Designing a minibinder for a streptococcal replication initiator domain

The binder covers a surface made of an exposed strand, the loop leading into it, and neighbouring helices rich in nonpolar side chains. This surface belongs to a Streptococcus protein containing a replication initiator A N-terminal domain. All structures and outcomes here come from computational prediction, and real binding may differ.

Target sequence: MTYIFEDNCYYIPKILFQDAYYQDLSIDAIVVYTILKDKQKEVTSKGWIDSEGNIYLAYRLSEMQKMFGVGKKKMINILRMLEEHNLIEREREGVFYGYSLPYRMYINEI

Starting binder, 76 residues: MKLLFAWLEYDKEKNLYYLSMLFVDEKTNEEKELKKIPISPSVDPEGKVVTIEAKGYRVKVAIIGDYLVVSQEKLN

This is the structural model for those sequences.
Amino acid sequence: MTYIFEDNCYYIPKILFQDAYYQDLSIDAIVVYTILKDKQKEVTSKGWIDSEGNIYLAYRLSEMQKMFGVGKKKMINILRMLEEHNLIEREREGVFYGYSLPYRMYINEI
Amino acid sequence: MKLLFAWLEYDKEKNLYYLSMLFVDEKTNEEKELKKIPISPSVDPEGKVVTIEAKGYRVKVAIIGDYLVVSQEKLN
């Protein structure tokens, strides 16, 4: 590495802008993916680790809306676009005797 | 206004980079403004840190390997 950056930097994979597979991604989706990937560094203190040792994010939809400054419909569309491009995986909602299980989101590496 | 995200875009027709800056309103949490700032064609961010000050922020950006690497700092 030939130069120095501050600790508070984020890393955007160039392939998201270069590869035809990702050409359908809006810039909003790229922003969300990049920031959520960075947030994985913070979740150890929150205990968001499944039984296999995989880190997941368990933000509520409203928390993500606030984090990114977007409305509910737009946030839902962004997450769907990321899922359709295999950039995130969302655990299926489960039901156990009428109780919904918590939502889990896994951020995939490229 | 709060700077949410910044990145580089390359314009093949003009053969130059733009620094794109996405701002949100802290009070409403609504997307408010996208600013694009042209970077001099004599500056190449590949392997080199480019510093841009605009709209109350200092943004440092470089292309390192497979990544755009970005840091941002709010100015007084």

At the outset, the binder's sixth strand pairs with the target's backbone at Tyr10 and Ile12, while its first strand reaches the helices around Phe17, Ile27 and Val31. Each candidate edits the current lead, the best binder so far, and is compared with it.

1. Problem: The binder's loop residue Glu31 makes no steady target contact. What follows from changing glutamate 31 to leucine? Solution: Predicted binding is much weaker, and the model cannot place the binder reliably. Contacts do not explain this, though an exposed loop may prefer a charged side chain to a greasy one.

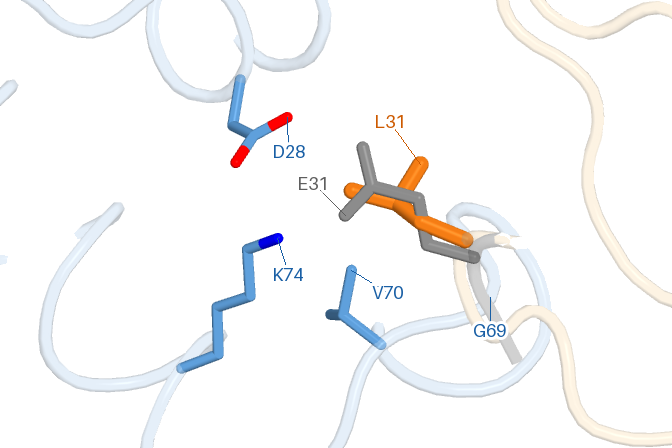
Glutamate 31 to leucine, overlaid on the lead's pose near target Asp28, Gly69, Val70 and Lys74, with the old side chain gray, the new one orange and the target blue. The close-ups each come from a single predicted structure, whose polar contacts are dashed; some don't hold up in repeat predictions, and the text doesn't count them.

2. Problem: In the sixth strand, Tyr67 rests against the target's Tyr11 and Pro13. How does tyrosine 67 to isoleucine fare? Solution: It is predicted to diminish binding sharply, leaving no dependable bound arrangement. A flat aromatic ring probably covers these two target rings better than a short, branched side chain.

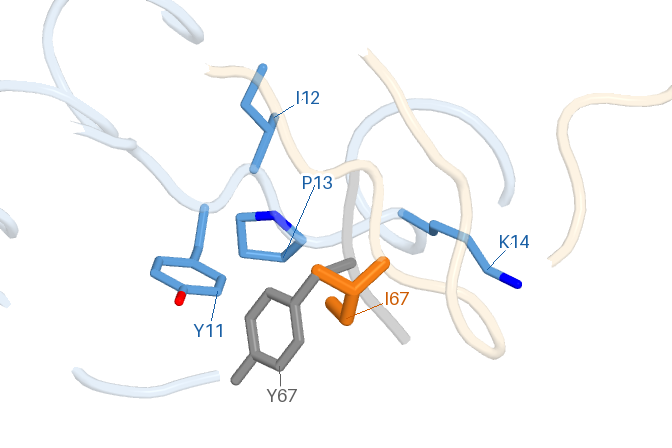
Tyrosine 67 to isoleucine, overlaid on the lead's pose beside target Tyr11 and Pro13.

3. Problem: The binder's loop residue Glu30 only grazes the target's Gly69. What does glutamate 30 to lysine do? Solution: The edit is expected to enhance affinity, and this candidate becomes the current lead. Lys30 touches Gly69 just as lightly, so the benefit may come from the reversed charge rather than from packing.

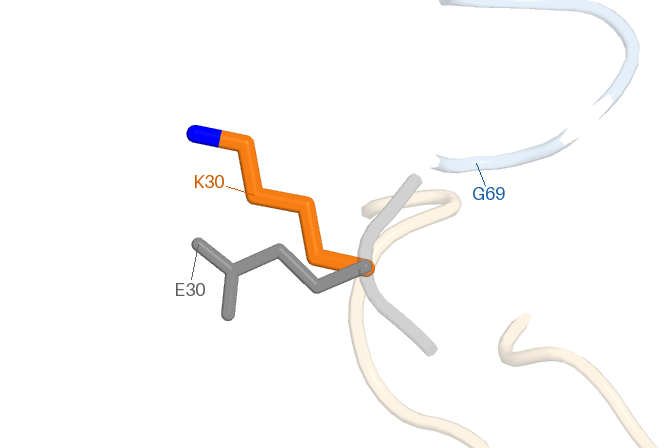
Glutamate 30 to lysine, near target Gly69.

4. Problem: The binder's Ala6 makes a backbone hydrogen bond to target Tyr10, and Lys30 brushes target Gly69. What if alanine 6 to valine is paired with lysine 30 to tyrosine? Solution: The pair is predicted to be strongly deleterious, and the binder's placement becomes uncertain. Crowding near Tyr10 or loss of the positive charge could be responsible.

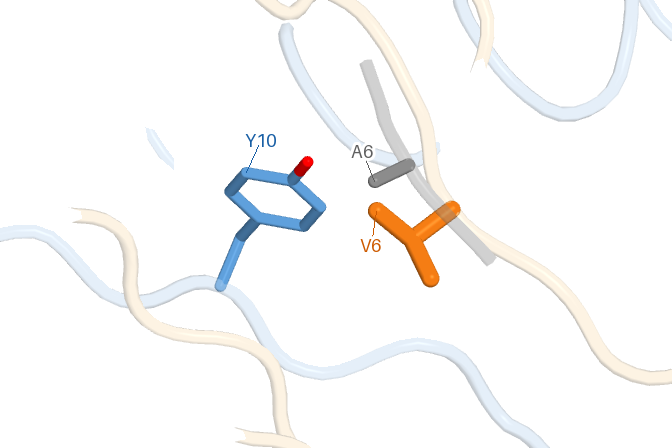
Alanine 6 to valine, beside target Tyr10.

5. Problem: The binder's Trp7 lies against target Phe17 and Ile27, and Asp66 forms a backbone hydrogen bond with target Lys14. What comes of tryptophan 7 to tyrosine with aspartate 66 to tryptophan? Solution: Expected affinity falls steeply, and no convincing complex emerges. The smaller ring may underfill the nonpolar patch, or the bulky one may distort the loop; the two effects cannot be separated.

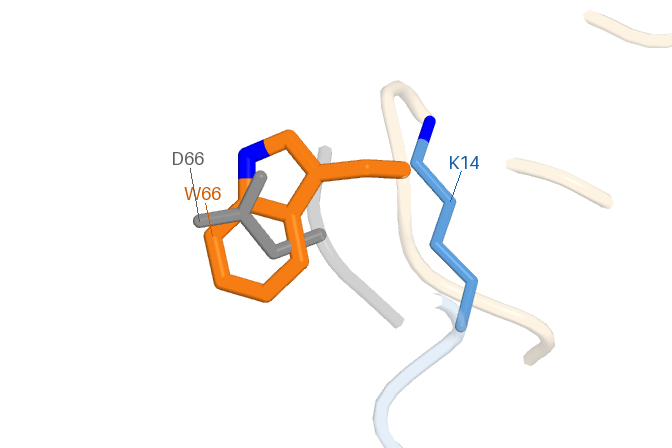
Aspartate 66 to tryptophan, overlaid on the lead's pose at target Lys14.

6. Problem: In the fifth strand, Val61 has only glancing contact with the target's Phe5. What is the effect of valine 61 to isoleucine? Solution: Predicted binding is weaker. Ile61 is no more engaged, while binder Ile64 shifts from target Phe5 to Tyr3 and binder Asn29 gains a backbone hydrogen bond with target Gly69. The extra carbon may nudge the sheet into a poorer fit.

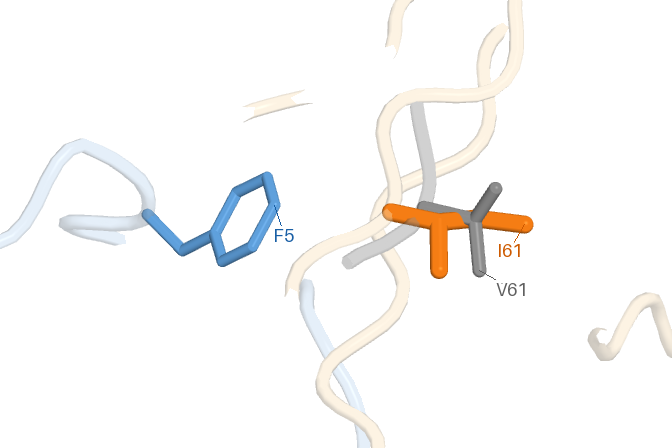
Valine 61 to isoleucine, near target Phe5.

7. Problem: Leu16, in the binder's second strand, has no lasting contact with the target. Does leucine 16 to isoleucine matter? Solution: It is expected to reduce affinity greatly. Ile16 also stays clear of the target, but a salt bridge between binder Lys60 and target Glu6 disappears. The altered branching may act indirectly, through the binder's own packing.

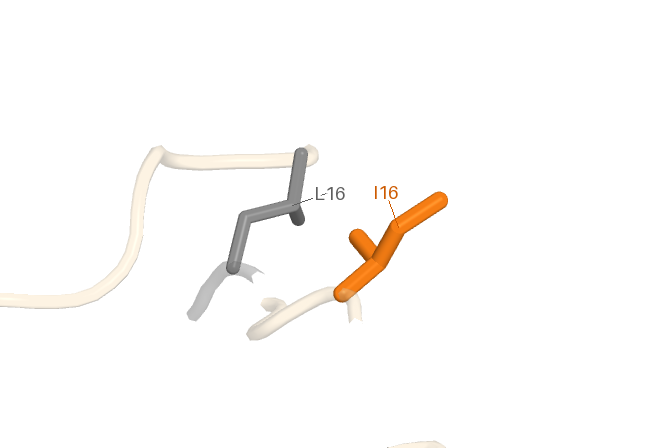
Leucine 16 to isoleucine, with no target residue close enough to draw.

8. Problem: The binder's Leu68 packs against target Ile12 and pairs with its backbone, while Val61 skims target Phe5. What happens with leucine 68 to asparagine plus valine 61 to isoleucine? Solution: Predicted binding is far weaker, with no trustworthy docking. Ile61 alone does less damage, which points to Asn68, probably because a polar amide suits this nonpolar site poorly.

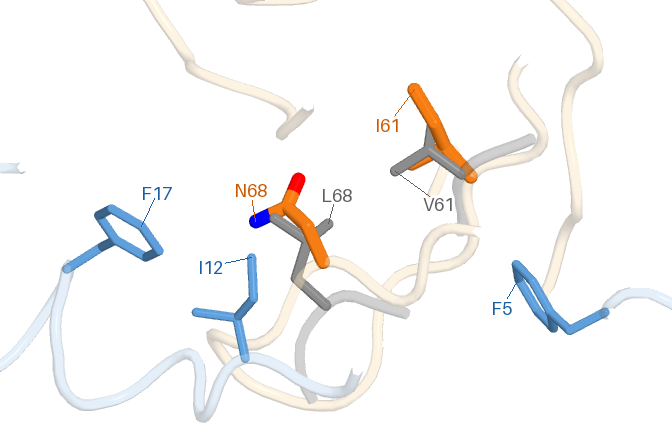
Leucine 68 to asparagine and valine 61 to isoleucine, overlaid on the lead's pose with target Phe5, Ile12 and Phe17.

9. Problem: The binder's Phe5 sits among target Tyr10, Ile12, Val31, Thr34 and Ile35, and Val61 lightly touches the target's Phe5. How does phenylalanine 5 to leucine perform alongside valine 61 to isoleucine? Solution: Together they are predicted to boost binding, and both enter the current lead. Leu5 keeps all those partners except Ile35. Binder Leu4 now reaches target Val31 and Phe68, and Trp7 reaches Val31, although binder Ala6 and Val70 lose contacts with target Tyr10. Since Ile61 alone is unfavourable, Leu5 likely drives the gain, perhaps by letting the first strand settle closer to the helices.

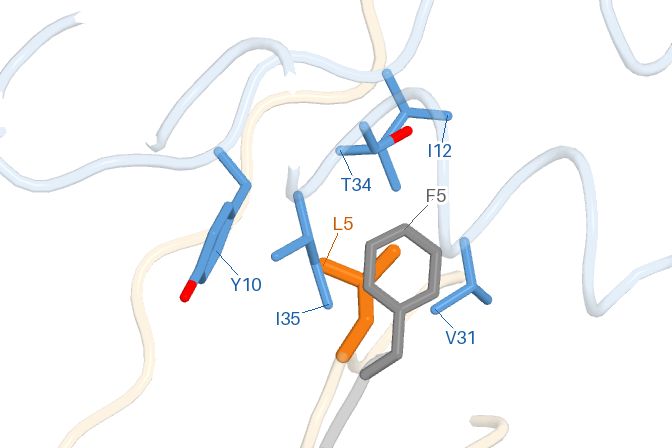
Phenylalanine 5 to leucine, among target Tyr10, Ile12, Val31, Thr34 and Ile35.

10. Problem: The binder's Ala6 now just brushes target Ile12. What results from alanine 6 to proline? Solution: The edit is predicted to be deleterious. Pro6 keeps that faint contact and binder Asn29 gains hydrogen bonds, but Leu4 leaves target Phe68 and Lys32 loses its salt bridge with target Asp28. Proline lacks a backbone NH and may bend the strand.

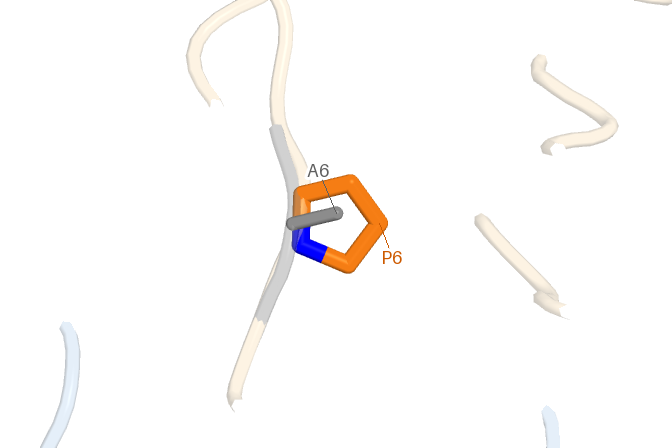
Alanine 6 to proline, with no target residue within drawing range.

11. Problem: Neither Lys2 in the binder's first strand nor Pro45 in a loop contacts the target consistently. What do lysine 2 to arginine and proline 45 to lysine bring? Solution: Predicted binding is stronger, and the current lead takes both edits. Arg2 hydrogen-bonds to the backbone of target Lys66 and Met67, while Lys45 stays unengaged. Binder Tyr67 and Leu68 also gain packing against target Ile12 and Lys14, respectively. Arginine's several hydrogen-bond donors offer a plausible explanation, though neither edit is tested alone.

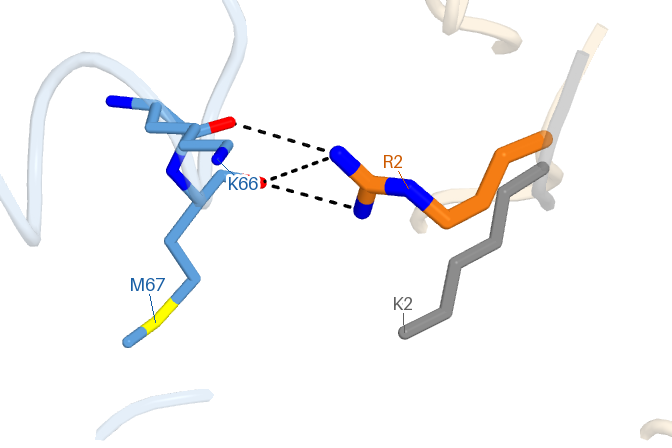
Lysine 2 to arginine, beside target Lys66 and Met67.

12. Problem: The binder's Arg2 bonds to target Lys66 and Met67, and Leu5 nestles against target Tyr10, Ile12, Val31 and Thr34. What about arginine 2 to lysine with leucine 5 to isoleucine? Solution: This combination is predicted to diminish binding severely. Lys2 loses the hydrogen bonds, Ile5 trades Ile12 for Ile35, and binder Leu4 and Val24 lose their packing against the target. Either edit could be loosening the first strand.

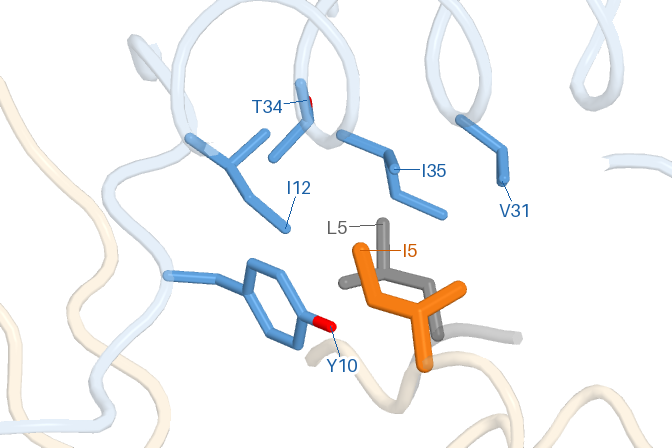
Leucine 5 to isoleucine, among target Tyr10, Ile12, Val31, Thr34 and Ile35.

13. Problem: The binder's Gly47 grazes target Met1, and Ile63 leans on target Lys14. Where do glycine 47 to serine and isoleucine 63 to tyrosine take the design? Solution: They are predicted to be neutral, so the current lead stays. Ser47 has no steady contact, and Tyr63 still meets Lys14. Binder Ile64 gains target Phe5 while Leu68 loses target Lys14 and Phe17, changes that may offset each other.

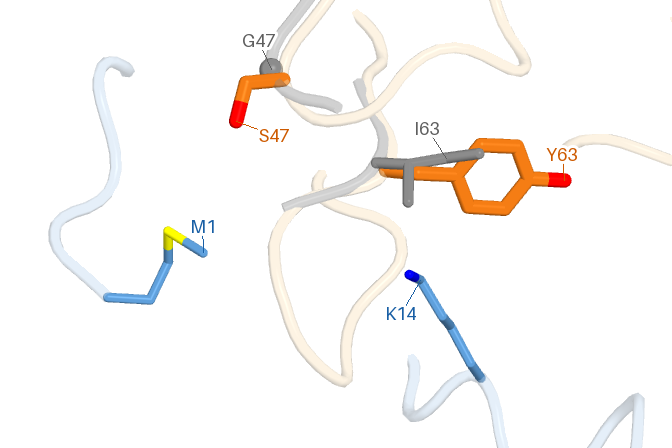
Glycine 47 to serine and isoleucine 63 to tyrosine, with target Met1 and Lys14.

14. Problem: The binder's Ala62 sits against the target's Phe5. What does alanine 62 to leucine change? Solution: Expected affinity drops. Leu62 meets target Tyr3 instead, and binder Tyr67 and Leu68 lose packing against target Ile12, Lys14 and Phe17. The larger side chain may prop the surfaces apart.

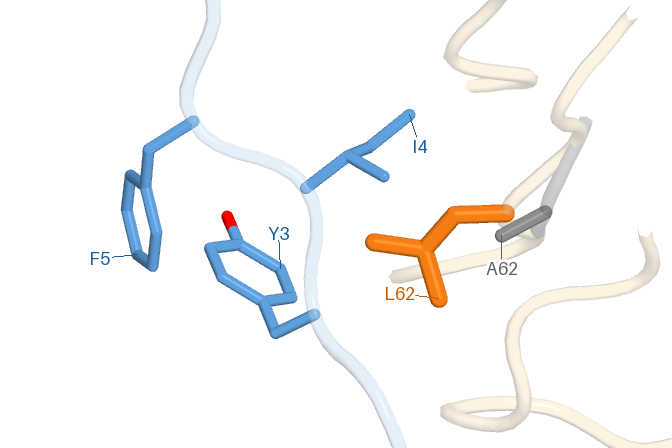
Alanine 62 to leucine, near target Tyr3, Ile4 and Phe5.

15. Problem: The binder's Asp66 holds target Lys14 through a backbone hydrogen bond. How does aspartate 66 to glutamate compare? Solution: Predicted binding is essentially unchanged, and the edit is not kept. The bond survives, though binder Tyr67 slips off target Ile12. A backbone contact with the same charge nearby probably tolerates the added length.

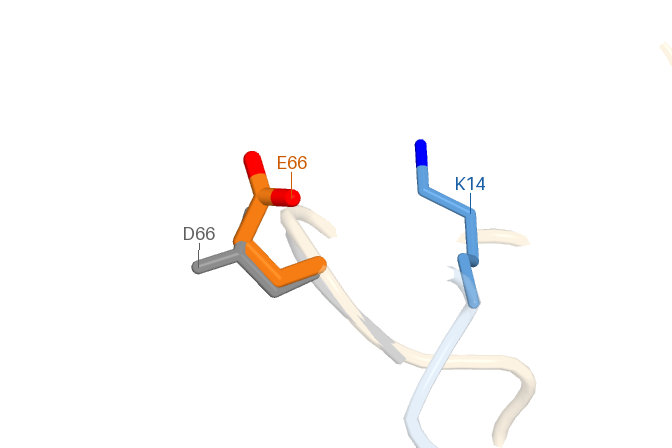
Aspartate 66 to glutamate, beside target Lys14.

16. Problem: The binder's Leu68 fits against target Ile12, Lys14 and Phe17. What is the result of leucine 68 to phenylalanine? Solution: It is expected to reduce affinity. Phe68 keeps the same partners and the backbone bond to Ile12, and binder Ile64 gains target Phe5. The contacts leave the decline unexplained, though a rigid ring may fit less comfortably.

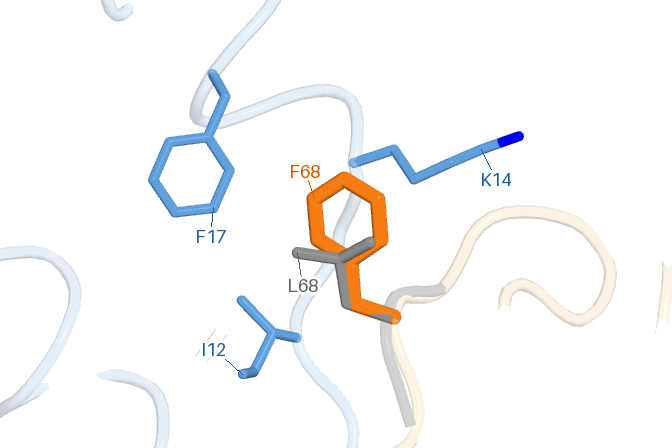
Leucine 68 to phenylalanine, against target Ile12, Lys14 and Phe17.

17. Problem: The binder's Leu4 touches target Val31, Ile35 and Phe68, and Tyr67 covers target Tyr11, Ile12 and Pro13. What follows from leucine 4 to valine with tyrosine 67 to valine? Solution: The pair is predicted to be highly deleterious, and the model settles on no reliable position for the binder. Both side chains shrink, so either could contribute, but the result echoes that of isoleucine at 67.

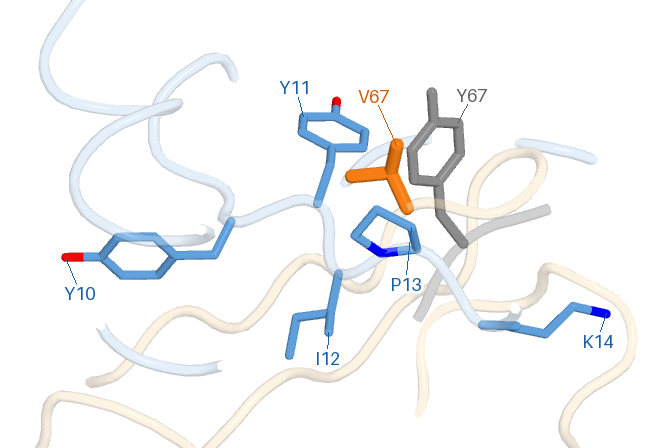
Tyrosine 67 to valine, overlaid on the lead's pose along target Tyr10 to Lys14.

The best design overall is candidate 11, carrying Arg2, Leu5, Lys30, Lys45 and Ile61. Its interface is modelled with confidence, and its predicted binding is much stronger than the starting binder's.

Final sequence: MRLLLAWLEYDKEKNLYYLSMLFVDEKTNKEKELKKIPISPSVDKEGKVVTIEAKGYRVKIAIIGDYLVVSQEKLN

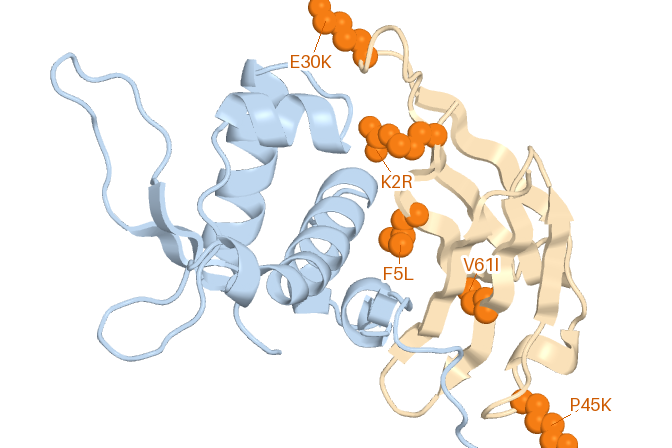
The final complex, with the target pale blue, the binder pale orange and side chains that differ from the start as orange spheres.

The predictions favor a binder that pairs its backbone with the target's Tyr10, Ile12 and Lys14. Along that edge, they prefer an aromatic ring at binder position 67 over target Tyr11 and Pro13, leucine at 68 against target Ile12 and Phe17, and a small residue at 62 beside target Phe5. Either acidic residue serves at 66.

On the helical side, the favored design fills the nonpolar patch around target Ile27, Val31 and Ile35 with Leu4, Leu5 and Trp7. Its Arg2 reaches the backbone of target Lys66 and Met67, its Lys32 pairs with target Asp28, and lysine is preferred to glutamate at 30. Support for Arg2, Leu4 and Trp7 comes from contacts and paired edits only.

The predictions argue against short branched residues at binder position 67, asparagine or phenylalanine at 68, leucine at 62 and proline at 6. They also favor keeping Leu16 and Glu31, which appear to matter even without steady target contact.